# Reading side chains: a nanobody against an EthD domain-containing protein

The target is an EthD domain-containing protein from Actinomycetota: MGYRALMVKLISLLKRKPGTTHEEFLAYWRDIHGPLIAGSSAARYVSRYEQHPTAWPAPGSRQPEPEYDGVTIQWFESTEAFYGHMSESDFGDMIADTEKFLDTTHIVWTLTDDPAIVIAK

The starting nanobody, numbered sequentially along its chain, is: QVQLVETGGGLVQPGGSLRLSCTASGYTFDELFMNWVRQAPGKGLEWLSGILIISGSAYYVDSVKGRFTISRDNAKNTLYLQMNSLQPDDTAVYFCARGLGPFISTVQDYWGQGTQVTVSS

Predicted complex (target, then binder):
């Protein structure tokens, strides 16, 4: 009797749409895209959803801009839940919304299993 | 070894139709996200449509919605793209590809050789 996959996470690295600023990306992501996701039927498969803005150089810094503007982490209770999420009729609306603020040629997706705990206090 | 072979391309007049096929060998269509992607002369890759094989849920870029229909026959390990109302700017090499999701950057595992579609009067 096999134990099914425990929790899985979709890690998404996001780059802003060419011709837009990091600040424009953050505003759309937080105020438009996030609420769209949260209100969707597809969201019922997501047990936790976090938006992580990339640590960004201060204005005027000589440091090069990070390649990615943000990271999403989405938790699913199983791989089946992840596929269920993508099977919802409104998932396509969420994909279409990414075209409005992301460079969709730079989206990185990876699924991760339960972490190994190396340090815990 | 996994192979994807596209067929069904050709020369067609504007307003015409074509049906592309993509046959897979070396793995079973079951849980994968399969995609159609095209590359016009001198242009980059453009994601057109994807289907989650297990559920049949299909997604399209806005420019082809209503004209193109993705489908699959799991028993034949074959993916299809029905293309209607073709216009000259649909001229491209068309590829099928396997990946984790419906973005060109998440399509990585296997690509076919492509099939040429030319729309010209």
């Amino acid at each position: 009797m096999g134990y099914r996959a425990l929790m899985v996470k979709l890690i998404s690295l996001l780059k802003r749409k060419p011709g837009t600023t990091h600040e424009e990306f953050l505003a759309y992501w937080r105020d438009i895209h996030g609420p769209l996701i949260a209100g969707s039927s597809a969201a019922r498969y997501v047990s936790r959803y976090e938006q992580h803005p990339t640590a960004w150089p201060a204005p005027g810094s000589r440091q090069p801009e990070p390649e990615y503007d943000g990271v999403t982490i989405q938790w699913f209770e199983s791989t089946e839940a992840f596929y269920g999420h993508m099977s919802e009729s409104d998932f396509g609306d969420m994909i279409a919304d990414t075209e409005k603020f992301l460079d969709t040629t730079h989206i990185v997706w990876t699924l991760t299993d339960d972490p190994a705990i190396v340090i815990a206090k | 070894q996994v192979q994807l072979v596209e067929t069904g391309g050709g020369l067609v007049q504007p307003g015409g139709s074509l049906r592309l096929s993509c046959t897979a060998s070396g793995y079973t269509f079951d849980e994968l996200f399969m995609n159609w992607v095209r590359q016009a002369p001198g242009k980059g890759l453009e994601w057109l449509s994807g289907i989650l094989i297990i559920s049949g849920s299909a997604y399209y870029v806005d420019s082809v919605k209503g004209r193109f229909t993705i489908s699959r026959d799991n028993a034949k390990n074959t993916l299809y793209l029905q293309m209607n109302s073709l216009q000259p700017d649909d001229t491209a090499v068309y590829f099928c590809a396997r990946g984790l999701g419906p973005f060109i950057s998440t399509v990585q595992d296997y690509w076919g050789q492509g099939t040429q579609v030319t729309v010209s009067s």

Every structure and every shift in binding described here comes from computation, and none has been checked by measurement.

## 1. L52Y+F103S

Would L52Y+F103S be a step backward for this binder? Yes, predicted binding worsens. One replacement enlarges a side chain in the CDR2 loop, and the other strips a ring from CDR3. Neither this design nor the start can be placed reliably on the target, so contacts offer no explanation. The start remains our template, the best design so far.

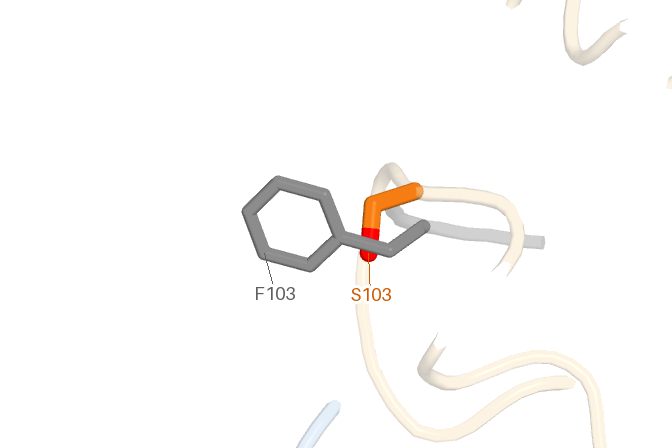
F103S, with the old binder overlaid on the new pose: old side chains are gray, new ones orange and target residues blue, though none is near enough to appear here. Dashes in these pictures mark polar contacts in a single prediction; a bond that most other predictions lack is treated as absent in the text.

## 2. L52N+S57N

Is L52N+S57N something we'd regret ordering? Probably; computed binding gets worse, and we keep the template. Both replacements put asparagine into CDR2. Losing a hydrophobic leucine could be the cost, but we have no dependable structure and cannot separate the two effects.

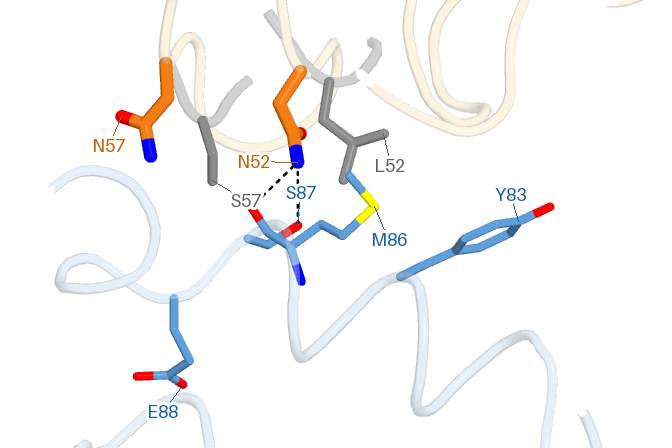
L52N+S57N beside target Y83, M86, S87 and E88.

## 3. F103Y

Which way does F103Y shift affinity? Neither way; predicted affinity is about the same, so the template stands. The CDR3 tyrosine rests against target I95, T104, I107 and W109 and hydrogen-bonds to target T98. This largely hydrophobic patch appears to accept the ring, with no evident reward for its hydroxyl.

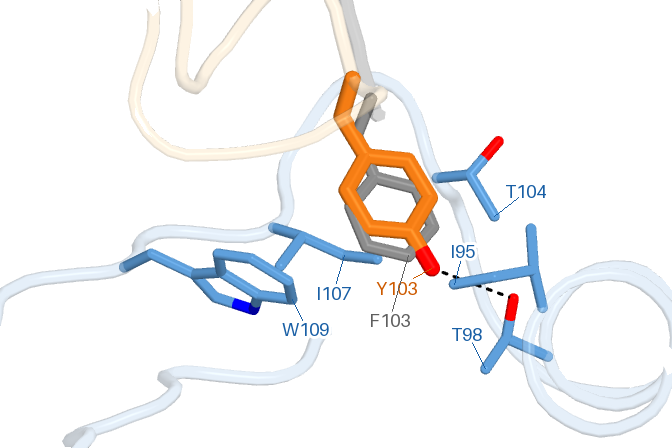
F103Y among target I95, T98, T104, I107 and W109.

## 4. S105T+Q108N

Would S105T+Q108N set the binder back? No, it is a predicted step forward and becomes the template. Where the start had no reliable placement, binder T105 now lies against target I107 and W109, while N108, also in CDR3, makes no lasting contact. Threonine's extra methyl may suit those hydrophobic neighbours, but either replacement could be responsible.

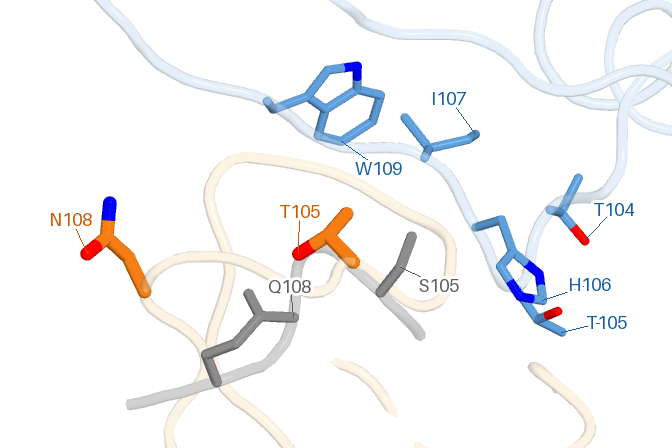
S105T+Q108N with target T104, T105, H106, I107 and W109.

## 5. F103N

Would we regret ordering F103N? Very likely; modelled binding is far worse. In the template, binder F103 nestles among target I95, T98, E99, T104, I107 and W109. With asparagine, the binder has no convincing placement. A small polar amide presumably cannot cover the surface that the ring buries.

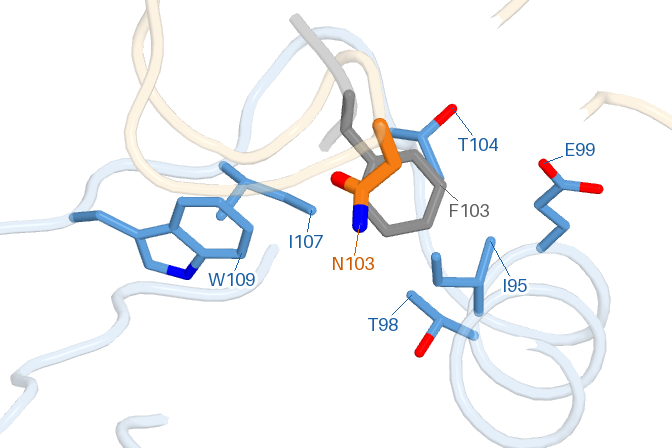
F103N overlaid on the template's pose, with target I95, T98, E99, T104, I107 and W109.

## 6. F33M+L52F

Where does F33M+L52F send affinity? Sharply downward, the prediction says. Binder F33 in CDR1 and L52 in CDR2 both lean on target M86, and L52 also meets target Y83. The replacements stay hydrophobic, yet the complex becomes uncertain. Shape probably matters at one or both positions.

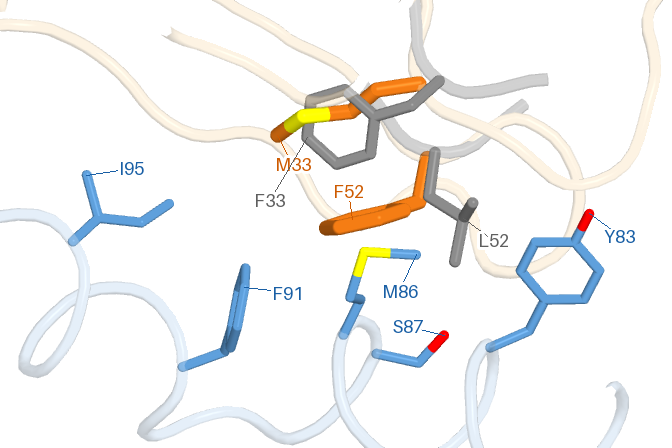
F33M+L52F overlaid on the template's pose, with target Y83, M86, S87, F91 and I95.

## 7. F103A

Is F103A a step backward? Yes, a large one in predicted binding. Alanine leaves only a methyl where the ring reached target I95, I107 and W109, and no trustworthy complex emerges. Since alanine is nonpolar, this suggests that the missing ring, quite apart from added polarity, could explain design 5.

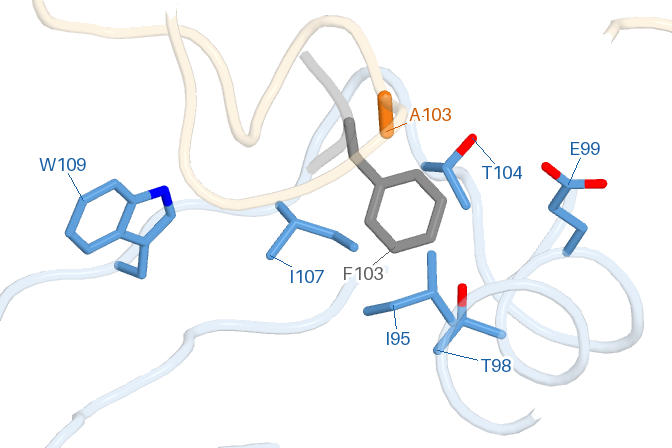
F103A among target I95, T98, E99, T104, I107 and W109.

## 8. S57T+F103W

Is S57T+F103W an order we'd regret? Probably; expected binding falls steeply. In the template, S57 hydrogen-bonds to the backbone of target S87 and F103 covers the patch around target I95. The new design has no dependable placement. Tryptophan may be too bulky, although threonine's branch could also disturb CDR2.

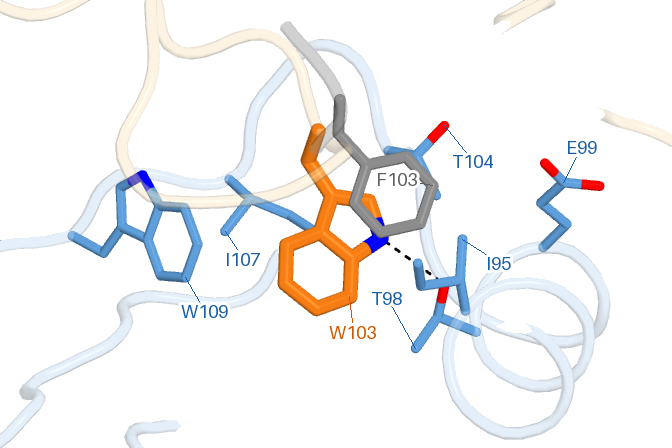
F103W among target I95, T98, E99, T104, I107 and W109.

## 9. V107N

In which direction does V107N move affinity? Upward, by prediction, and this design becomes the template. The CDR3 valine only grazes target V108 and W109. Asparagine settles against that V108 and hydrogen-bonds to the W109 backbone, while binder T106 gains contact with target H106. An amide can pair with a strand's exposed backbone, which may help in this template without being essential.

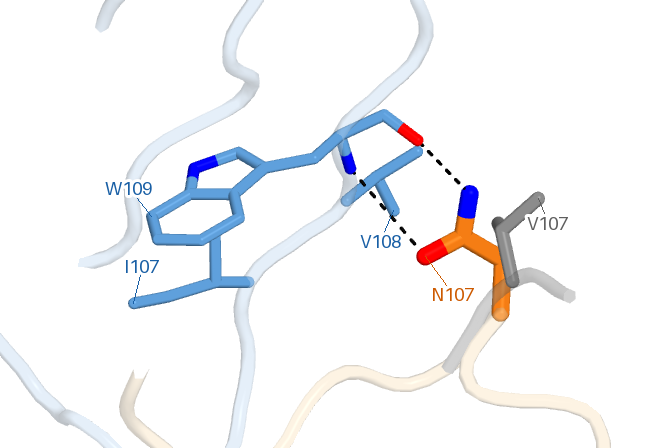
V107N beside target I107, V108 and W109.

## 10. E31Y+S55I

Would E31Y+S55I cost us ground? Yes, computed binding worsens greatly. Binder E31 in CDR1 rests on target Y83, and S55 in CDR2 hydrogen-bonds to target S87; after the replacements, the binding arrangement is unclear. Isoleucine cannot make serine's side-chain bond, and tyrosine may crowd the target helix, so either could be to blame.

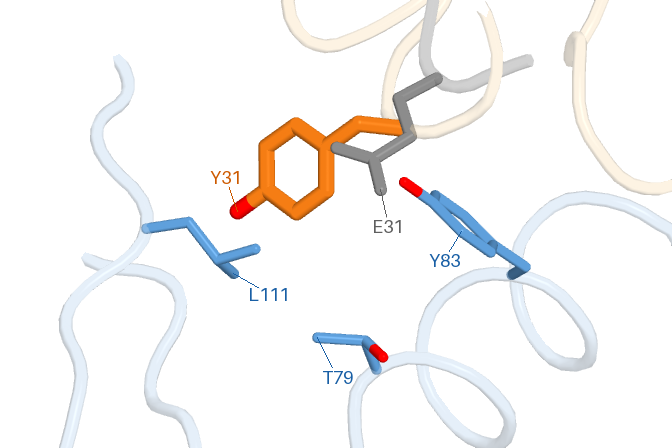
E31Y with target T79, Y83 and L111.

## 11. T106R

Would we be sorry to order T106R? Not really; predicted binding is about unchanged, and the template keeps threonine. Both CDR3 residues touch target H106 and pair backbone to backbone with target I107. Arginine adds a salt bridge to target E67, a hydrogen bond to target H106 and contact with target V108. However, binder N107 loses its packing against that same V108, which may offset the gains.

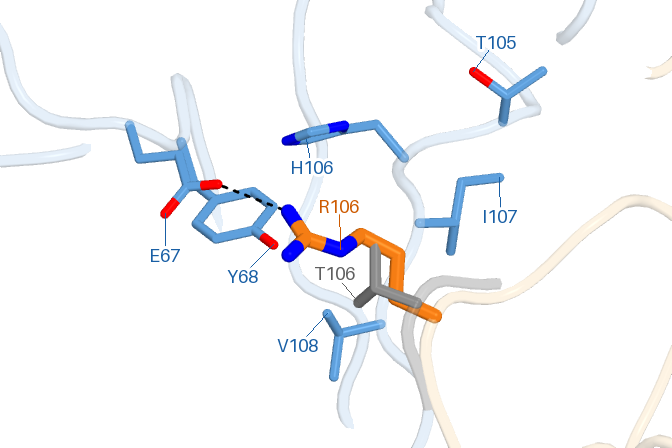
T106R with target E67, Y68, T105, H106, I107 and V108.

## 12. Y59V+N107V

Which way does Y59V+N107V push affinity? Far downward in the calculation, leaving no reliable complex. Binder Y59 in CDR2 hydrogen-bonds to the backbone of target M86 and lies across target F91, G92 and I95. Valine has neither its reach nor its hydroxyl. N107V also undoes the gain of design 9, so both replacements may contribute.

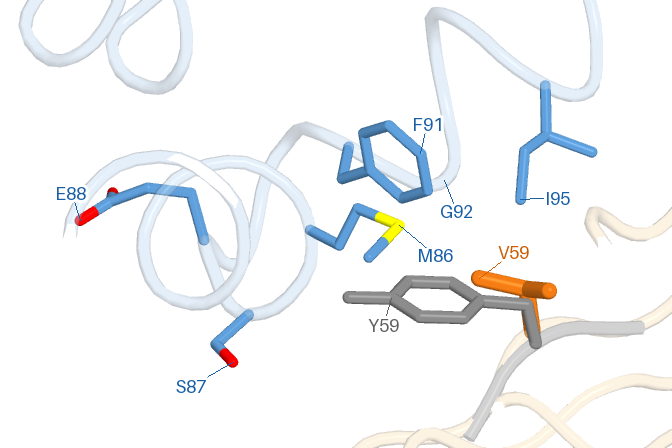
Y59V overlaid on the template's pose, with target M86, S87, E88, F91, G92 and I95.

## 13. Y59L+P102V

Would Y59L+P102V be a step backward? Yes, predicted binding is much worse, and the placement becomes doubtful. Leucine lacks tyrosine's flat ring and cannot make its hydrogen bond to target M86. Binder P102 fits against target F91, I95 and W109, and valine there may loosen CDR3. We cannot tell which loss dominates.

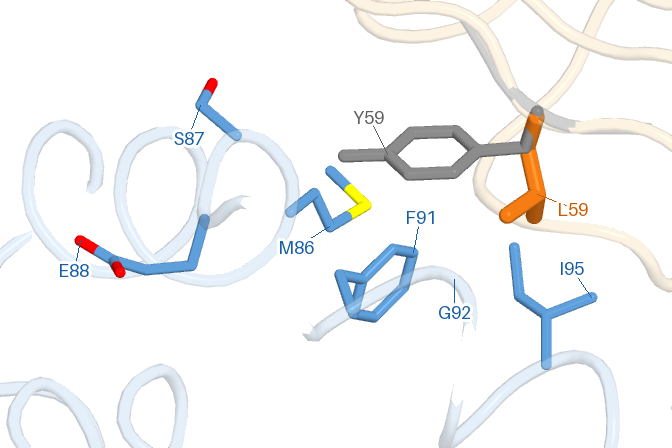
Y59L overlaid on the template's pose, with target M86, S87, E88, F91, G92 and I95.

## 14. Y59D+I104L

Is Y59D+I104L something we'd regret ordering? Probably; modelled binding drops heavily, with no settled complex. Aspartate brings a charge to where the ring met hydrophobic target F91 and I95, which is plausibly costly. But binder I104, which touches target T105 and shares a backbone hydrogen bond with target T104, changes too.

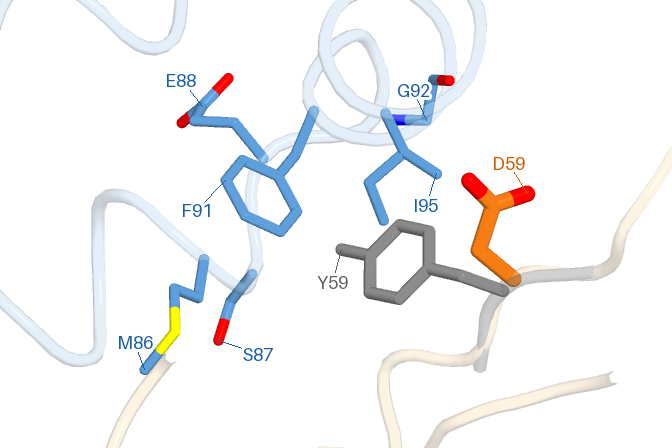
Y59D overlaid on the template's pose, with target M86, S87, E88, F91, G92 and I95.

## 15. L100Q

Where does L100Q take affinity? Steeply downward, as predicted by the calculation. The CDR3 leucine sits against target strand residues W109 and T110, whereas glutamine merely brushes target F82, M86, T110 and L111. The side chains are similar in size, so this surface seems to prefer a nonpolar partner.

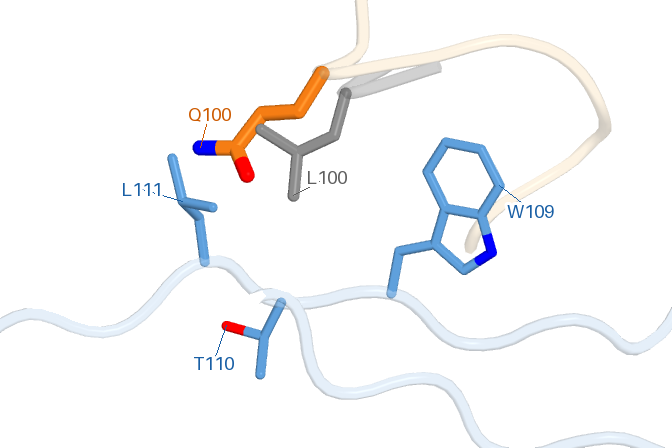
L100Q beside target W109, T110 and L111.

## 16. I104P+T106R

Would I104P+T106R set the binder back? No, predicted binding improves, and both replacements enter the template. Proline loses isoleucine's backbone hydrogen bond to target T104 and only skims target T104 and T105. Arginine forms a salt bridge with target E67, hydrogen-bonds to target Y68 and pairs with the backbone of target T105 as well as I107.

Since T106R alone makes little difference, the gain seems to need proline, by itself or together with arginine. Its rigid ring may hold CDR3 in a suitable shape.

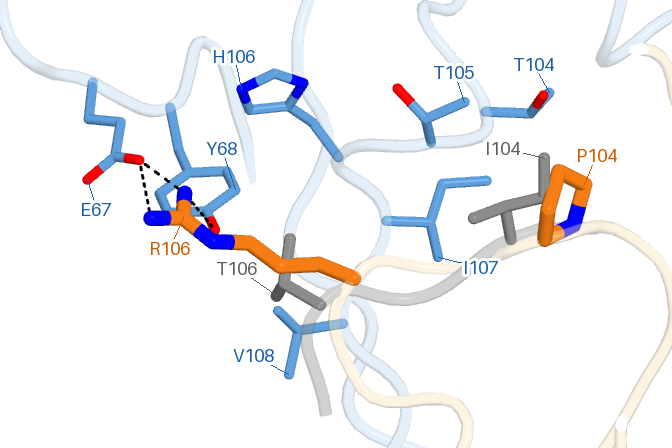
I104P+T106R with target E67, Y68 and T104 through V108.

## 17. T105S+N107S

Would we regret ordering T105S+N107S? Not really; expected binding is about the same, and the template stays. Binder T105 lies against target I107 and W109, while serine only grazes that I107. At binder position 107, serine gives up the contact with target V108 and the bond to the target W109 backbone. The contacts do not explain why these losses cost so little.

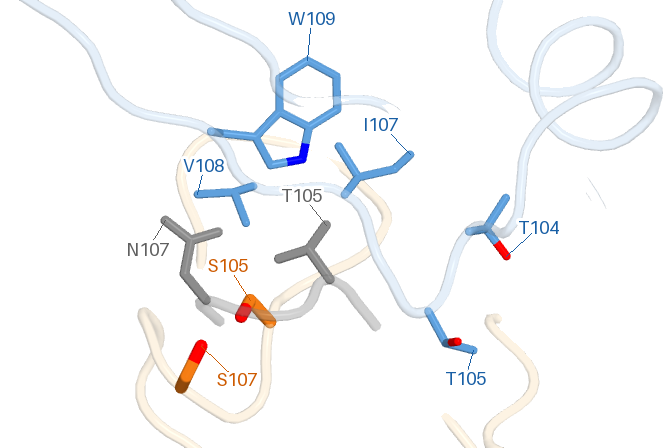
T105S+N107S with target T104, T105, I107, V108 and W109.

## 18. F33Y+F103K

Which way does F33Y+F103K shift affinity? Far downward, by prediction, and no credible placement remains. Lysine brings a flexible, charged chain to the ring's patch around target I95, I107 and W109, probably a poor match despite nearby target E99. The added hydroxyl at binder position 33, beside target M86, may also contribute.

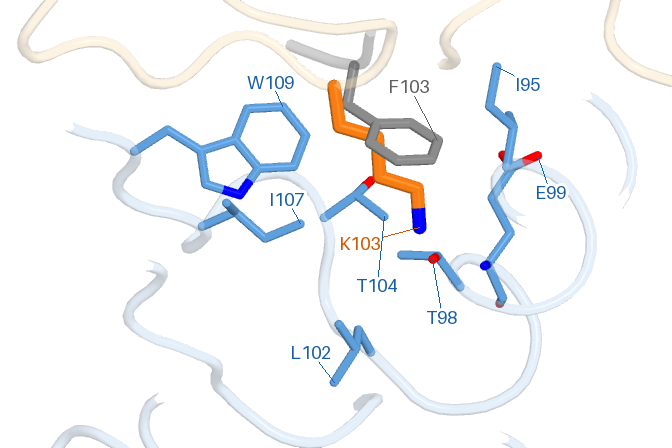
F103K overlaid on the template's pose, with target I95, T98, E99, L102, T104, I107 and W109.

## What does this target want?

The best of the series is design 16, predicted to bind far better than the start, with a confidently modelled interface. It carries I104P+S105T+T106R+V107N+Q108N, all in CDR3.

Its sequence is: QVQLVETGGGLVQPGGSLRLSCTASGYTFDELFMNWVRQAPGKGLEWLSGILIISGSAYYVDSVKGRFTISRDNAKNTLYLQMNSLQPDDTAVYFCARGLGPFPTRNNDYWGQGTQVTVSS

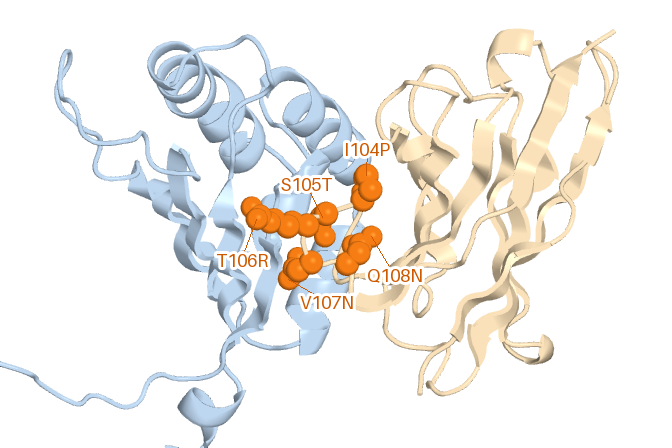
The whole final complex, with the target pale blue, the binder pale orange and side chains that differ from the start as orange spheres.

The predictions favor a hydrophobic CDR3 surface against target I95, I107 and W109. The clearest evidence is for a ring at binder position 103, either phenylalanine or, in the starting background, tyrosine, and for leucine over glutamine at position 100. Small side chains at 103 are best avoided, and the designs with tryptophan or lysine there also fare badly.

They also favor keeping binder F33 and L52 against target M86, Y59 and P102 against target F91 and I95, E31 beside target Y83, and the small serines 55 and 57 beside target S87. These positions change only in pairs, so their individual importance is less certain, although every design lacking Y59 falls far behind.

Along target residues 104 to 109, the predictions favor binder P104 together with R106, which pairs with the target backbone and reaches target E67. Small polar residues suit binder positions 105 and 107, where threonine and asparagine do about as well as two serines. Extra contacts in this stretch do not by themselves ensure better predicted binding.